User: The target is a bacterial protein annotated as dinitrogenase iron-molybdenum cofactor.

Target sequence: MAEQPLQKLAVASKDGISINLHFGHADTFWIYTVSGKEIALLEKREVDKYCHGHTGSQSAMQKILATINDCTAVFSAKIGDGPTEKLRKIGVFAVSDYAYEAVEESLLAYVNDR

Starting nanobody sequence: DVQLVESGGGLVQPGGSLRLSCAASGFTSDNYALGWFRQAPGKEREFIGAILRISGKTGYAVSEKGRFTISRDNSKNTLYLQMNSLRPEDTAVYYCAAIRLGYDLTDKDYYGYWGQGTLVTVSS

A model of the two together, with the target as the first chain:
Amino acid sequence: MAEQPLQKLAVASKDGISINLHFGHADTFWIYTVSGKEIALLEKREVDKYCHGHTGSQSAMQKILATINDCTAVFSAKIGDGPTEKLRKIGVFAVSDYAYEAVEESLLAYVNDR
Amino acid sequence: DVQLVESGGGLVQPGGSLRLSCAASGFTSDNYALGWFRQAPGKEREFIGAILRISGKTGYAVSEKGRFTISRDNSKNTLYLQMNSLRPEDTAVYYCAAIRLGYDLTDKDYYGYWGQGTLVTVSS
Repeated sequence: MAEQPLQKLAVASKDGISINLHFGHADTFWIYTVSGKEIALLEKREVDKYCHGHTGSQSAMQKILATINDCTAVFSAKIGDGPTEKLRKIGVFAVSDYAYEAVEESLLAYVNDR
Repeated sequence: DVQLVESGGGLVQPGGSLRLSCAASGFTSDNYALGWFRQAPGKEREFIGAILRISGKTGYAVSEKGRFTISRDNSKNTLYLQMNSLRPEDTAVYYCAAIRLGYDLTDKDYYGYWGQGTLVTVSS
């Protein structure tokens, strides 16, 4: 059977097992890879350590966007319209439908719905 | 009713290890997570980590430095907290707690069931 393109999904989580961070205040993202209907944890990214501003100070939002700009979607407990539009501009789909749900179960449901 | 009983606390020297147990019973479904918290003197109860009952997946506070491991026995009714490389600042009362899924697992205020706690003292 044909192999689907590899995708990266970012999850805003305080614990790595539930989707419990608001996007605008997220300091940690858990990155999953998706191949077909299989998911696997790739890495944890801490916004401050992952994003090393290169030209003066960056806003908190700029640091967050830089941390996940290689992902196709981001999962958070809550996200405002402003950040959602900024994500759309860099090709990242914002998902808040699974607030406070178990991470892996939610990602599987998302992948299967697509 | 969910009932939780911690055990295994005691006095341990810095650098030592200790395994805490939590006997958990009374679940009517797998729609719960079991968490470990601790409360040092004069501080708020602090989330350490949790395990999802249905899948056995574990997650830890972002601040956790990899010294603590959550596991369970084959019955899924005994929860463990393995603590290694213990330090004096790990001195606290350790609590086992249960929460229904659909709430923030790191927020102590959503946990509806708590054990009595077990004291861990790390001192020379």

Reply: Every structure and binding effect described here is computed, not measured.

User: Numbering each chain sequentially, what happens if the binder takes Leu52 to Met in CDR2 and Gly102 to Tyr in CDR3?

Reply: Predicted binding is weaker, so the start remains the best design so far. Neither design is placed reliably on the target, so contacts cannot explain the difference.

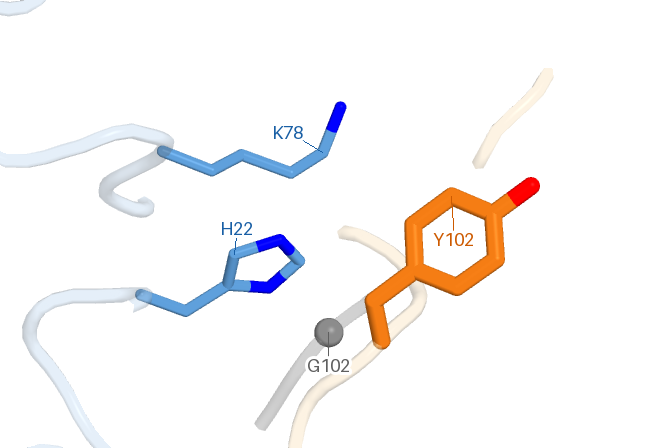
Gly102 to Tyr is shown near target His22 and Lys78, with the old binder overlaid on the new pose, the old residue gray, the new orange and the target's blue. These views use one predicted model apiece and draw its polar contacts as dashes; the text counts only contacts that most of the models share.

User: What about Asn31 to Lys in CDR1 with Thr106 to Gly in CDR3?

Reply: This design ranks lower than the start. It adds a charge to one loop and flexibility to another, but still has no dependable docking position to interpret.

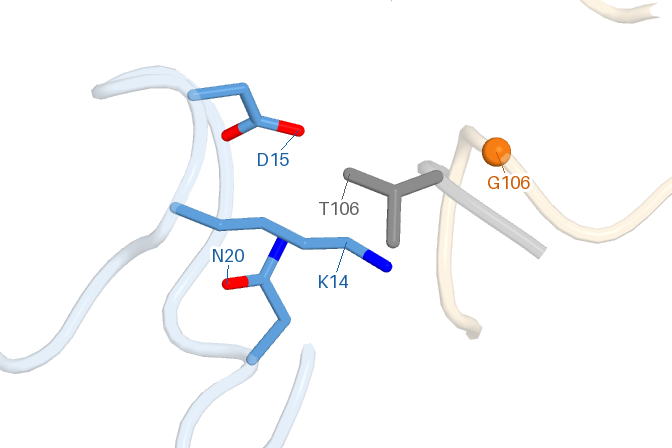
Thr106 to Gly is shown with target Lys14, Asp15 and Asn20.

User: And Lys57 to Tyr with Thr58 to Tyr, both in CDR2?

Reply: The pair is predicted to impair binding relative to the start and is dropped. The complex remains too uncertain to say why.

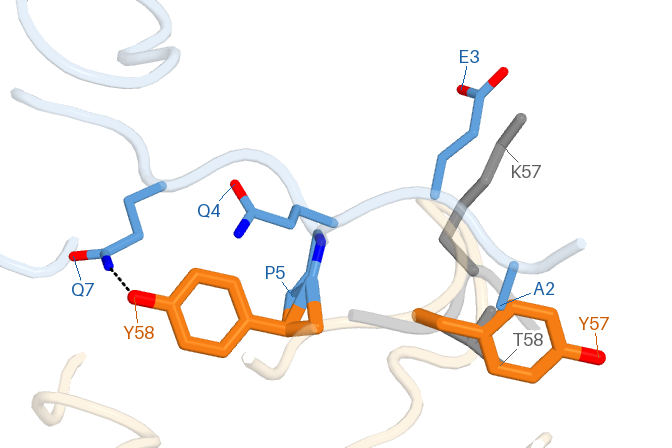
Lys57 to Tyr and Thr58 to Tyr appear near target Glu3, Gln4 and Pro5, with the old binder overlaid on the new pose.

User: What do Ile54 to Arg in CDR2 and Leu105 to Ile in CDR3 do?

Reply: Predicted binding is far stronger, and this becomes the best design so far. Where the start had no clear placement, binder Arg54 now forms a salt bridge with Glu105 on a target helix, which isoleucine could not do. Binder Ile105 rests against Asp15, Ile17 and Ser18 in a target loop, where its branching may fit better than leucine's. The swaps arrive together, so neither can take the credit alone.

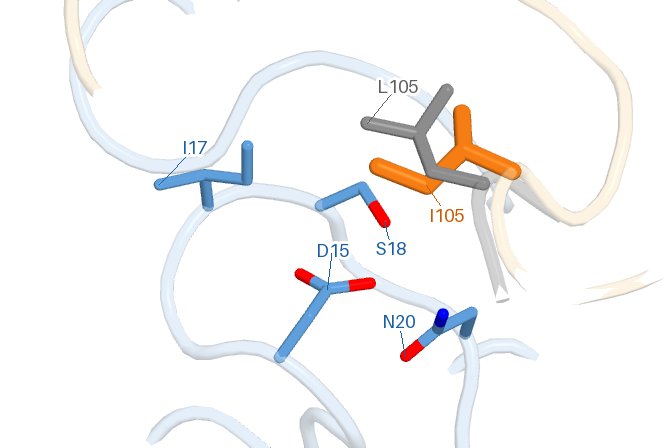
Leu105 to Ile is shown with target Asp15, Ile17, Ser18 and Asn20.

User: With those two carried forward, how does Leu52 to Val fare?

Reply: It ranks far lower than the best design so far. Binder Leu52 lies against target Ile17 and Ala102, and with valine the docking becomes uncertain. Valine is also hydrophobic but one carbon shorter, so reach probably matters here.

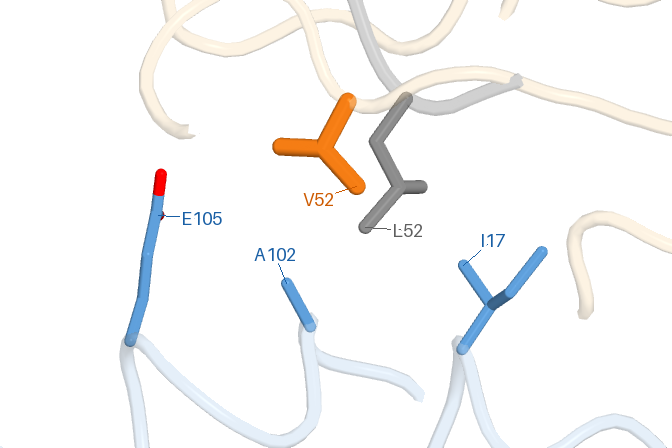
Leu52 to Val is shown with target Ile17, Ala102 and Glu105.

User: What about Lys57 to Asn?

Reply: By the model, this design is much less likely to bind. Binder Lys57 lies along target Glu104 and forms a salt bridge with it. Asparagine is shorter and neutral, which may be why no reliable complex emerges.

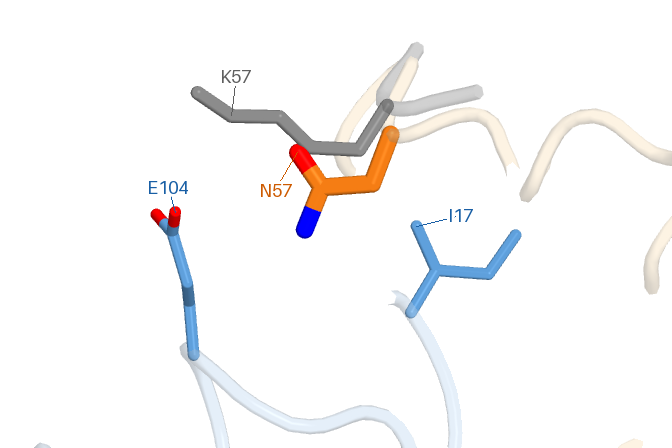
Lys57 to Asn is overlaid on the earlier pose beside target Ile17 and Glu104.

User: And Gly102 to Ile?

Reply: That swap is predicted to impair binding severely. Binder Gly102 makes a backbone-to-backbone hydrogen bond with target Tyr100, while the isoleucine variant has no settled position. Such a bond needs the main chains close together, and a branched side chain may obstruct them or disfavor the loop shape glycine allows.

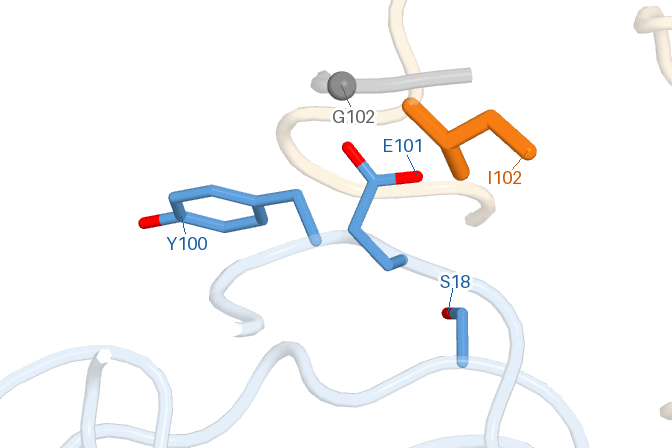
Gly102 to Ile is overlaid on the earlier pose beside target Ser18, Tyr100 and Glu101.

User: How about Lys57 to Arg with Gly59 to Tyr, both in CDR2?

Reply: Predicted binding is much weaker, and the placement becomes unreliable. Arginine keeps the charge that pairs with target Glu104. Binder Gly59 only grazes target Asp15 and Ile17, and a tyrosine ring might crowd them, but this design cannot separate the two effects.

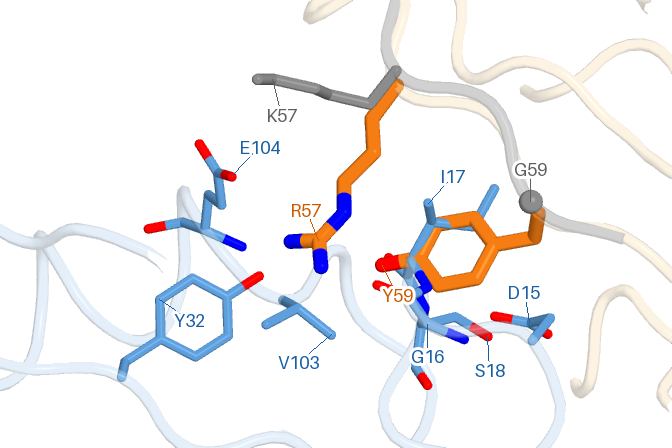
Lys57 to Arg and Gly59 to Tyr are overlaid on the earlier pose near target Asp15, Ile17 and Glu104.

User: What does Thr106 to His do?

Reply: It ranks far higher and becomes the best design so far. Binder Thr106 sat against target Lys14 and Asp15. Histidine keeps the contact with Lys14 and makes a hydrogen bond to Asp15, so its ring plausibly suits this charged loop by offering both a flat surface and polar nitrogens.

The gain comes despite two losses: binder Asp104 gives up a hydrogen bond to target Asn20, and binder Ile105 no longer rests on target Asp15.

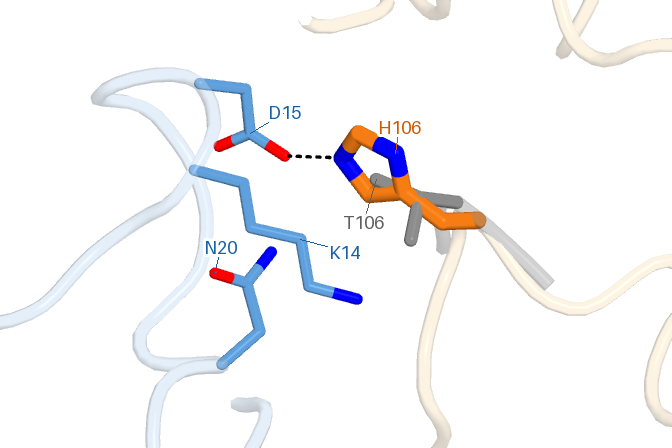
Thr106 to His is shown with target Lys14, Asp15 and Asn20.

User: Keeping Arg54, Ile105 and His106 in the binder, what about Asp104 to Tyr in CDR3?

Reply: The model makes this design far less likely to bind. Binder Asp104 forms a salt bridge with target Lys14 and leans on target Tyr100. With tyrosine there is no trustworthy docking, suggesting that an aromatic ring cannot stand in for the small acidic group.

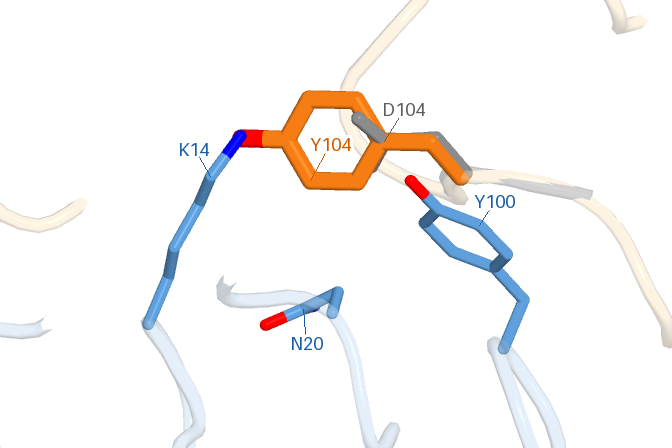
Asp104 to Tyr is overlaid on the earlier pose beside target Lys14, Asn20 and Tyr100.

User: And Lys57 to Ile with His106 to Tyr?

Reply: Together they are predicted to impair binding greatly, leaving the complex ill defined. Isoleucine cannot form the salt bridge to target Glu104, and tyrosine puts a larger ring at the position that met target Lys14 and Asp15. Either could be responsible.

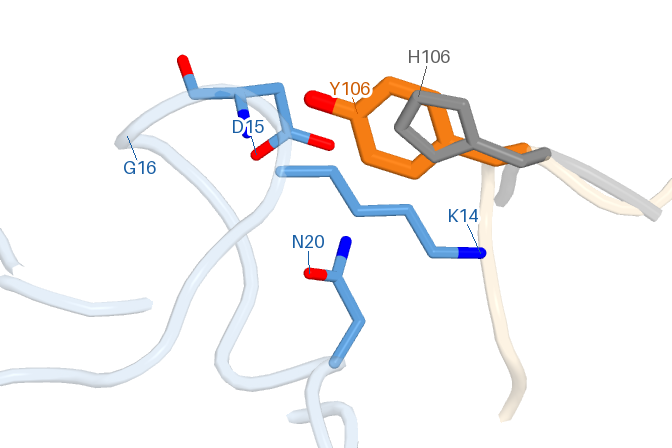
His106 to Tyr is overlaid on the earlier pose beside target Lys14, Asp15, Gly16 and Asn20.

User: How does Lys57 to Trp do on its own?

Reply: It ranks far below the best design so far. Tryptophan offers a broad surface but no charge for target Glu104, and the binder loses its clear placement. Bulk appears to be no substitute for the salt bridge.

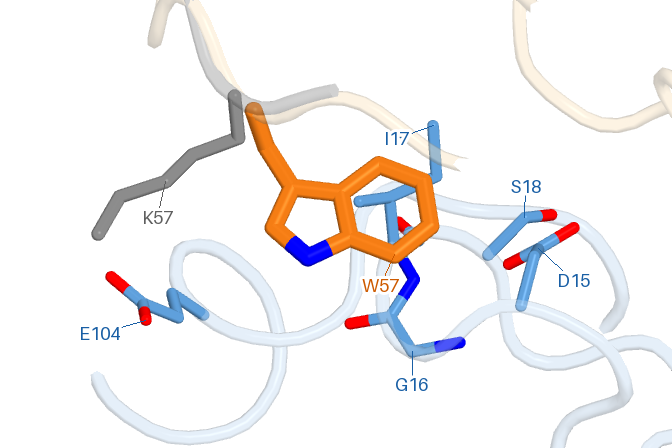
Lys57 to Trp is overlaid on the earlier pose near target Asp15, Ile17 and Glu104.

User: What about Lys57 to Arg with His106 to Tyr?

Reply: Predicted binding is far weaker, although the complex stays well defined. Binder Arg57 keeps the salt bridge with target Glu104, adds a hydrogen bond to the backbone of target Gly16 and lies against target Ile17. Binder Tyr106 touches target Lys14 and Asp15 and still hydrogen bonds to the latter.

Elsewhere, however, binder Asp104 loses its salt bridge with target Lys14, and binder Ile105 loses contact with target Ser18. The larger side chains may gain local contacts at the expense of the rest of the interface, though their separate effects are unknown.

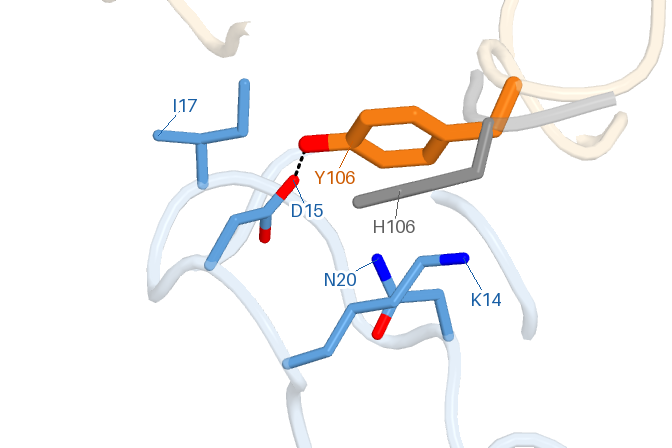
His106 to Tyr is shown with target Lys14, Asp15, Ile17 and Asn20.

User: What happens with Asp104 to Phe and Ile105 to Lys?

Reply: This design is much less likely to bind, by the model, and cannot be placed with confidence. It removes the acidic partner of target Lys14 and puts a charge where binder Ile105 nestled against target Ile17 and Ser18. Both changes could contribute.

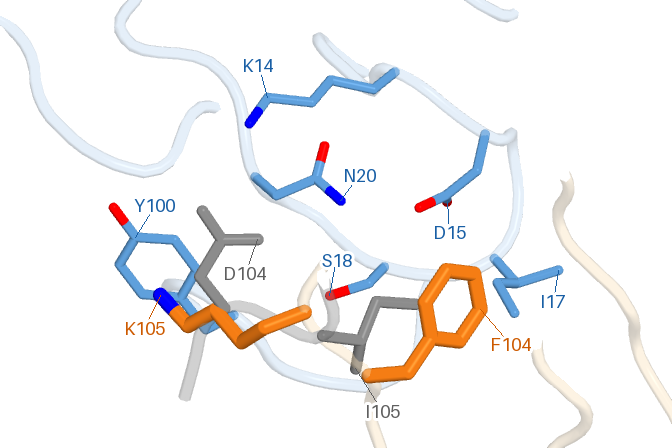
Asp104 to Phe and Ile105 to Lys are overlaid on the earlier pose near target Lys14, Ile17, Ser18 and Tyr100.

User: And Gly59 to Ile?

Reply: The swap is predicted to impair binding sharply. Binder Gly59 only brushes target Asp15 and Ile17, yet with isoleucine the docking is uncertain. There may be little room for a side chain here, which would also fit the earlier design with tyrosine at this position.

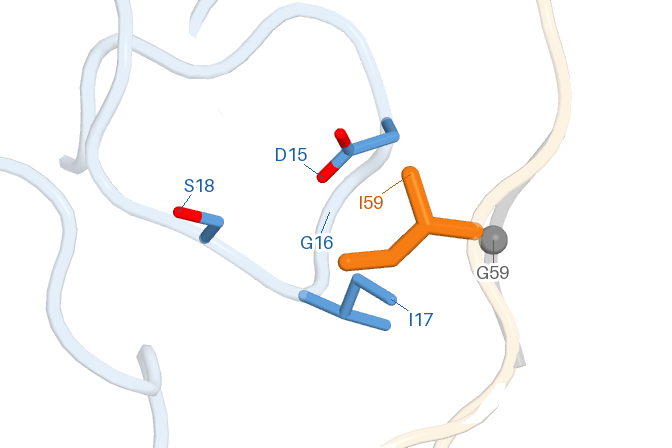
Gly59 to Ile is overlaid on the earlier pose beside target Asp15, Gly16, Ile17 and Ser18.

User: What does Tyr103 to Leu in CDR3 do?

Reply: It ranks much lower. Binder Tyr103 makes only glancing contact with target Tyr100, while leucine makes no lasting contact and the binder shifts on the target. So light a contact hardly explains so large a drop. The ring may instead help hold CDR3 in shape.

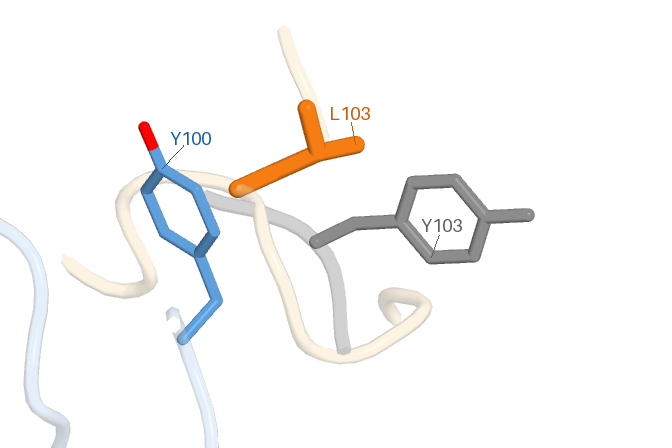
Tyr103 to Leu is shown with target Tyr100.

User: How about Ser55 to Asn in CDR2 with His106 to Tyr?

Reply: Predicted binding is much weaker, with no dependable complex. Binder Ser55 has no consistent contact with the target, whereas His106 engages target Lys14 and Asp15. Every design with Tyr106 ranks far lower, which casts suspicion on it, but that swap never appears alone.

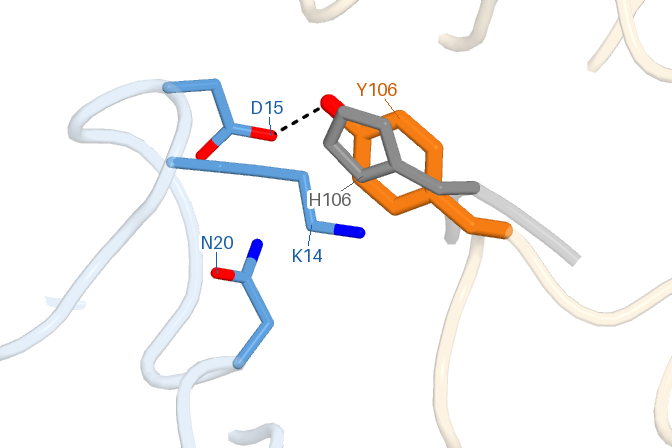
His106 to Tyr is shown with target Lys14, Asp15 and Asn20.

User: And Lys57 to Glu?

Reply: By the model, binding is far less likely, and the placement is unreliable. The swap turns the positive partner of target Glu104 into a negative one, probably replacing attraction with repulsion.

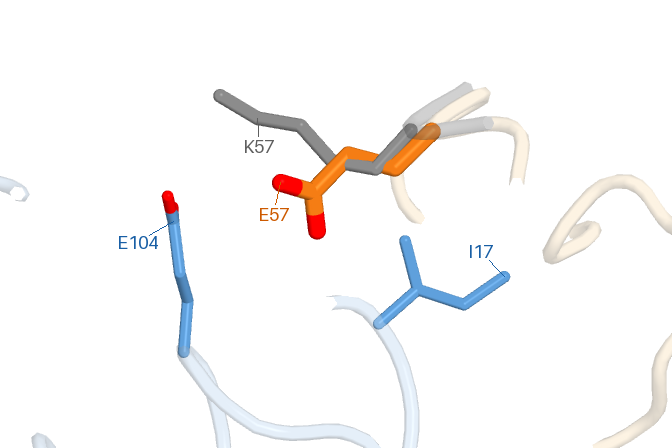
Lys57 to Glu is shown with target Ile17 and Glu104.

User: What about Lys57 to Thr?

Reply: This design ranks far lower and has no clear docking position. Threonine is polar but short and uncharged, so it cannot keep the salt bridge with target Glu104. As with asparagine, polarity alone seems insufficient.

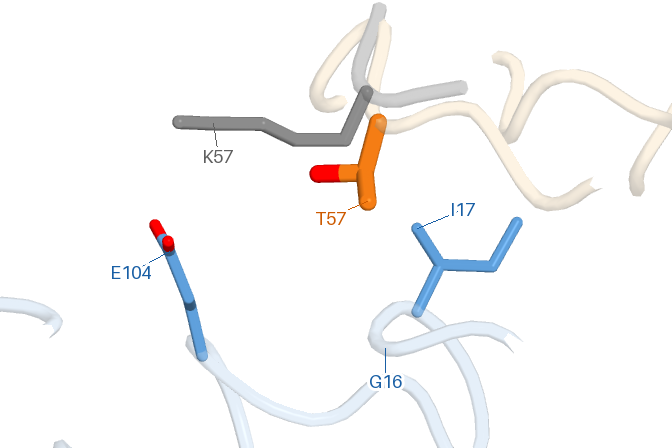
Lys57 to Thr is overlaid on the earlier pose beside target Gly16, Ile17 and Glu104.

User: Which design is best overall, and what does this target want from a binder?

Reply: The best design carries Ile54 to Arg, Leu105 to Ile and Thr106 to His. It ranks far above the start and has a confidently predicted interface.

Its sequence is: DVQLVESGGGLVQPGGSLRLSCAASGFTSDNYALGWFRQAPGKEREFIGAILRRSGKTGYAVSEKGRFTISRDNSKNTLYLQMNSLRPEDTAVYYCAAIRLGYDIHDKDYYGYWGQGTLVTVSS

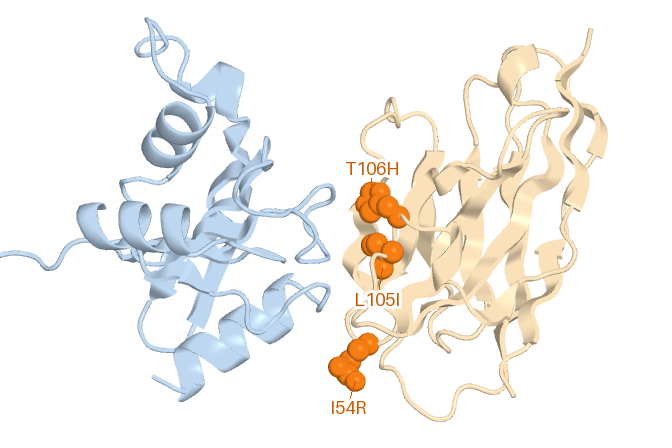
The whole final complex is shown with the target pale blue, the binder pale orange and the side chains that differ from the start as orange spheres.

The predictions favor long, positive side chains in CDR2 facing the target's acidic helix, with binder Arg54 pairing with target Glu105 and binder Lys57 with target Glu104. Nearby, they favor a hydrophobic residue with leucine's reach at binder position 52, against target Ile17 and Ala102.

In CDR3, they favor glycine at 102 for the backbone bond to target Tyr100, aspartate at 104 for target Lys14, isoleucine at 105 against target Ile17 and Ser18, and histidine at 106 to meet target Lys14 and hydrogen bond to target Asp15.

They disfavor removing or reversing the charge of binder Lys57, trading Asp104 for an aromatic residue, shortening Leu52, adding bulk at Gly59 or Gly102, and replacing Tyr103 with leucine. They also disfavor arginine at 57 combined with tyrosine at 106, whose extra contacts come with the loss of the salt bridge to target Lys14.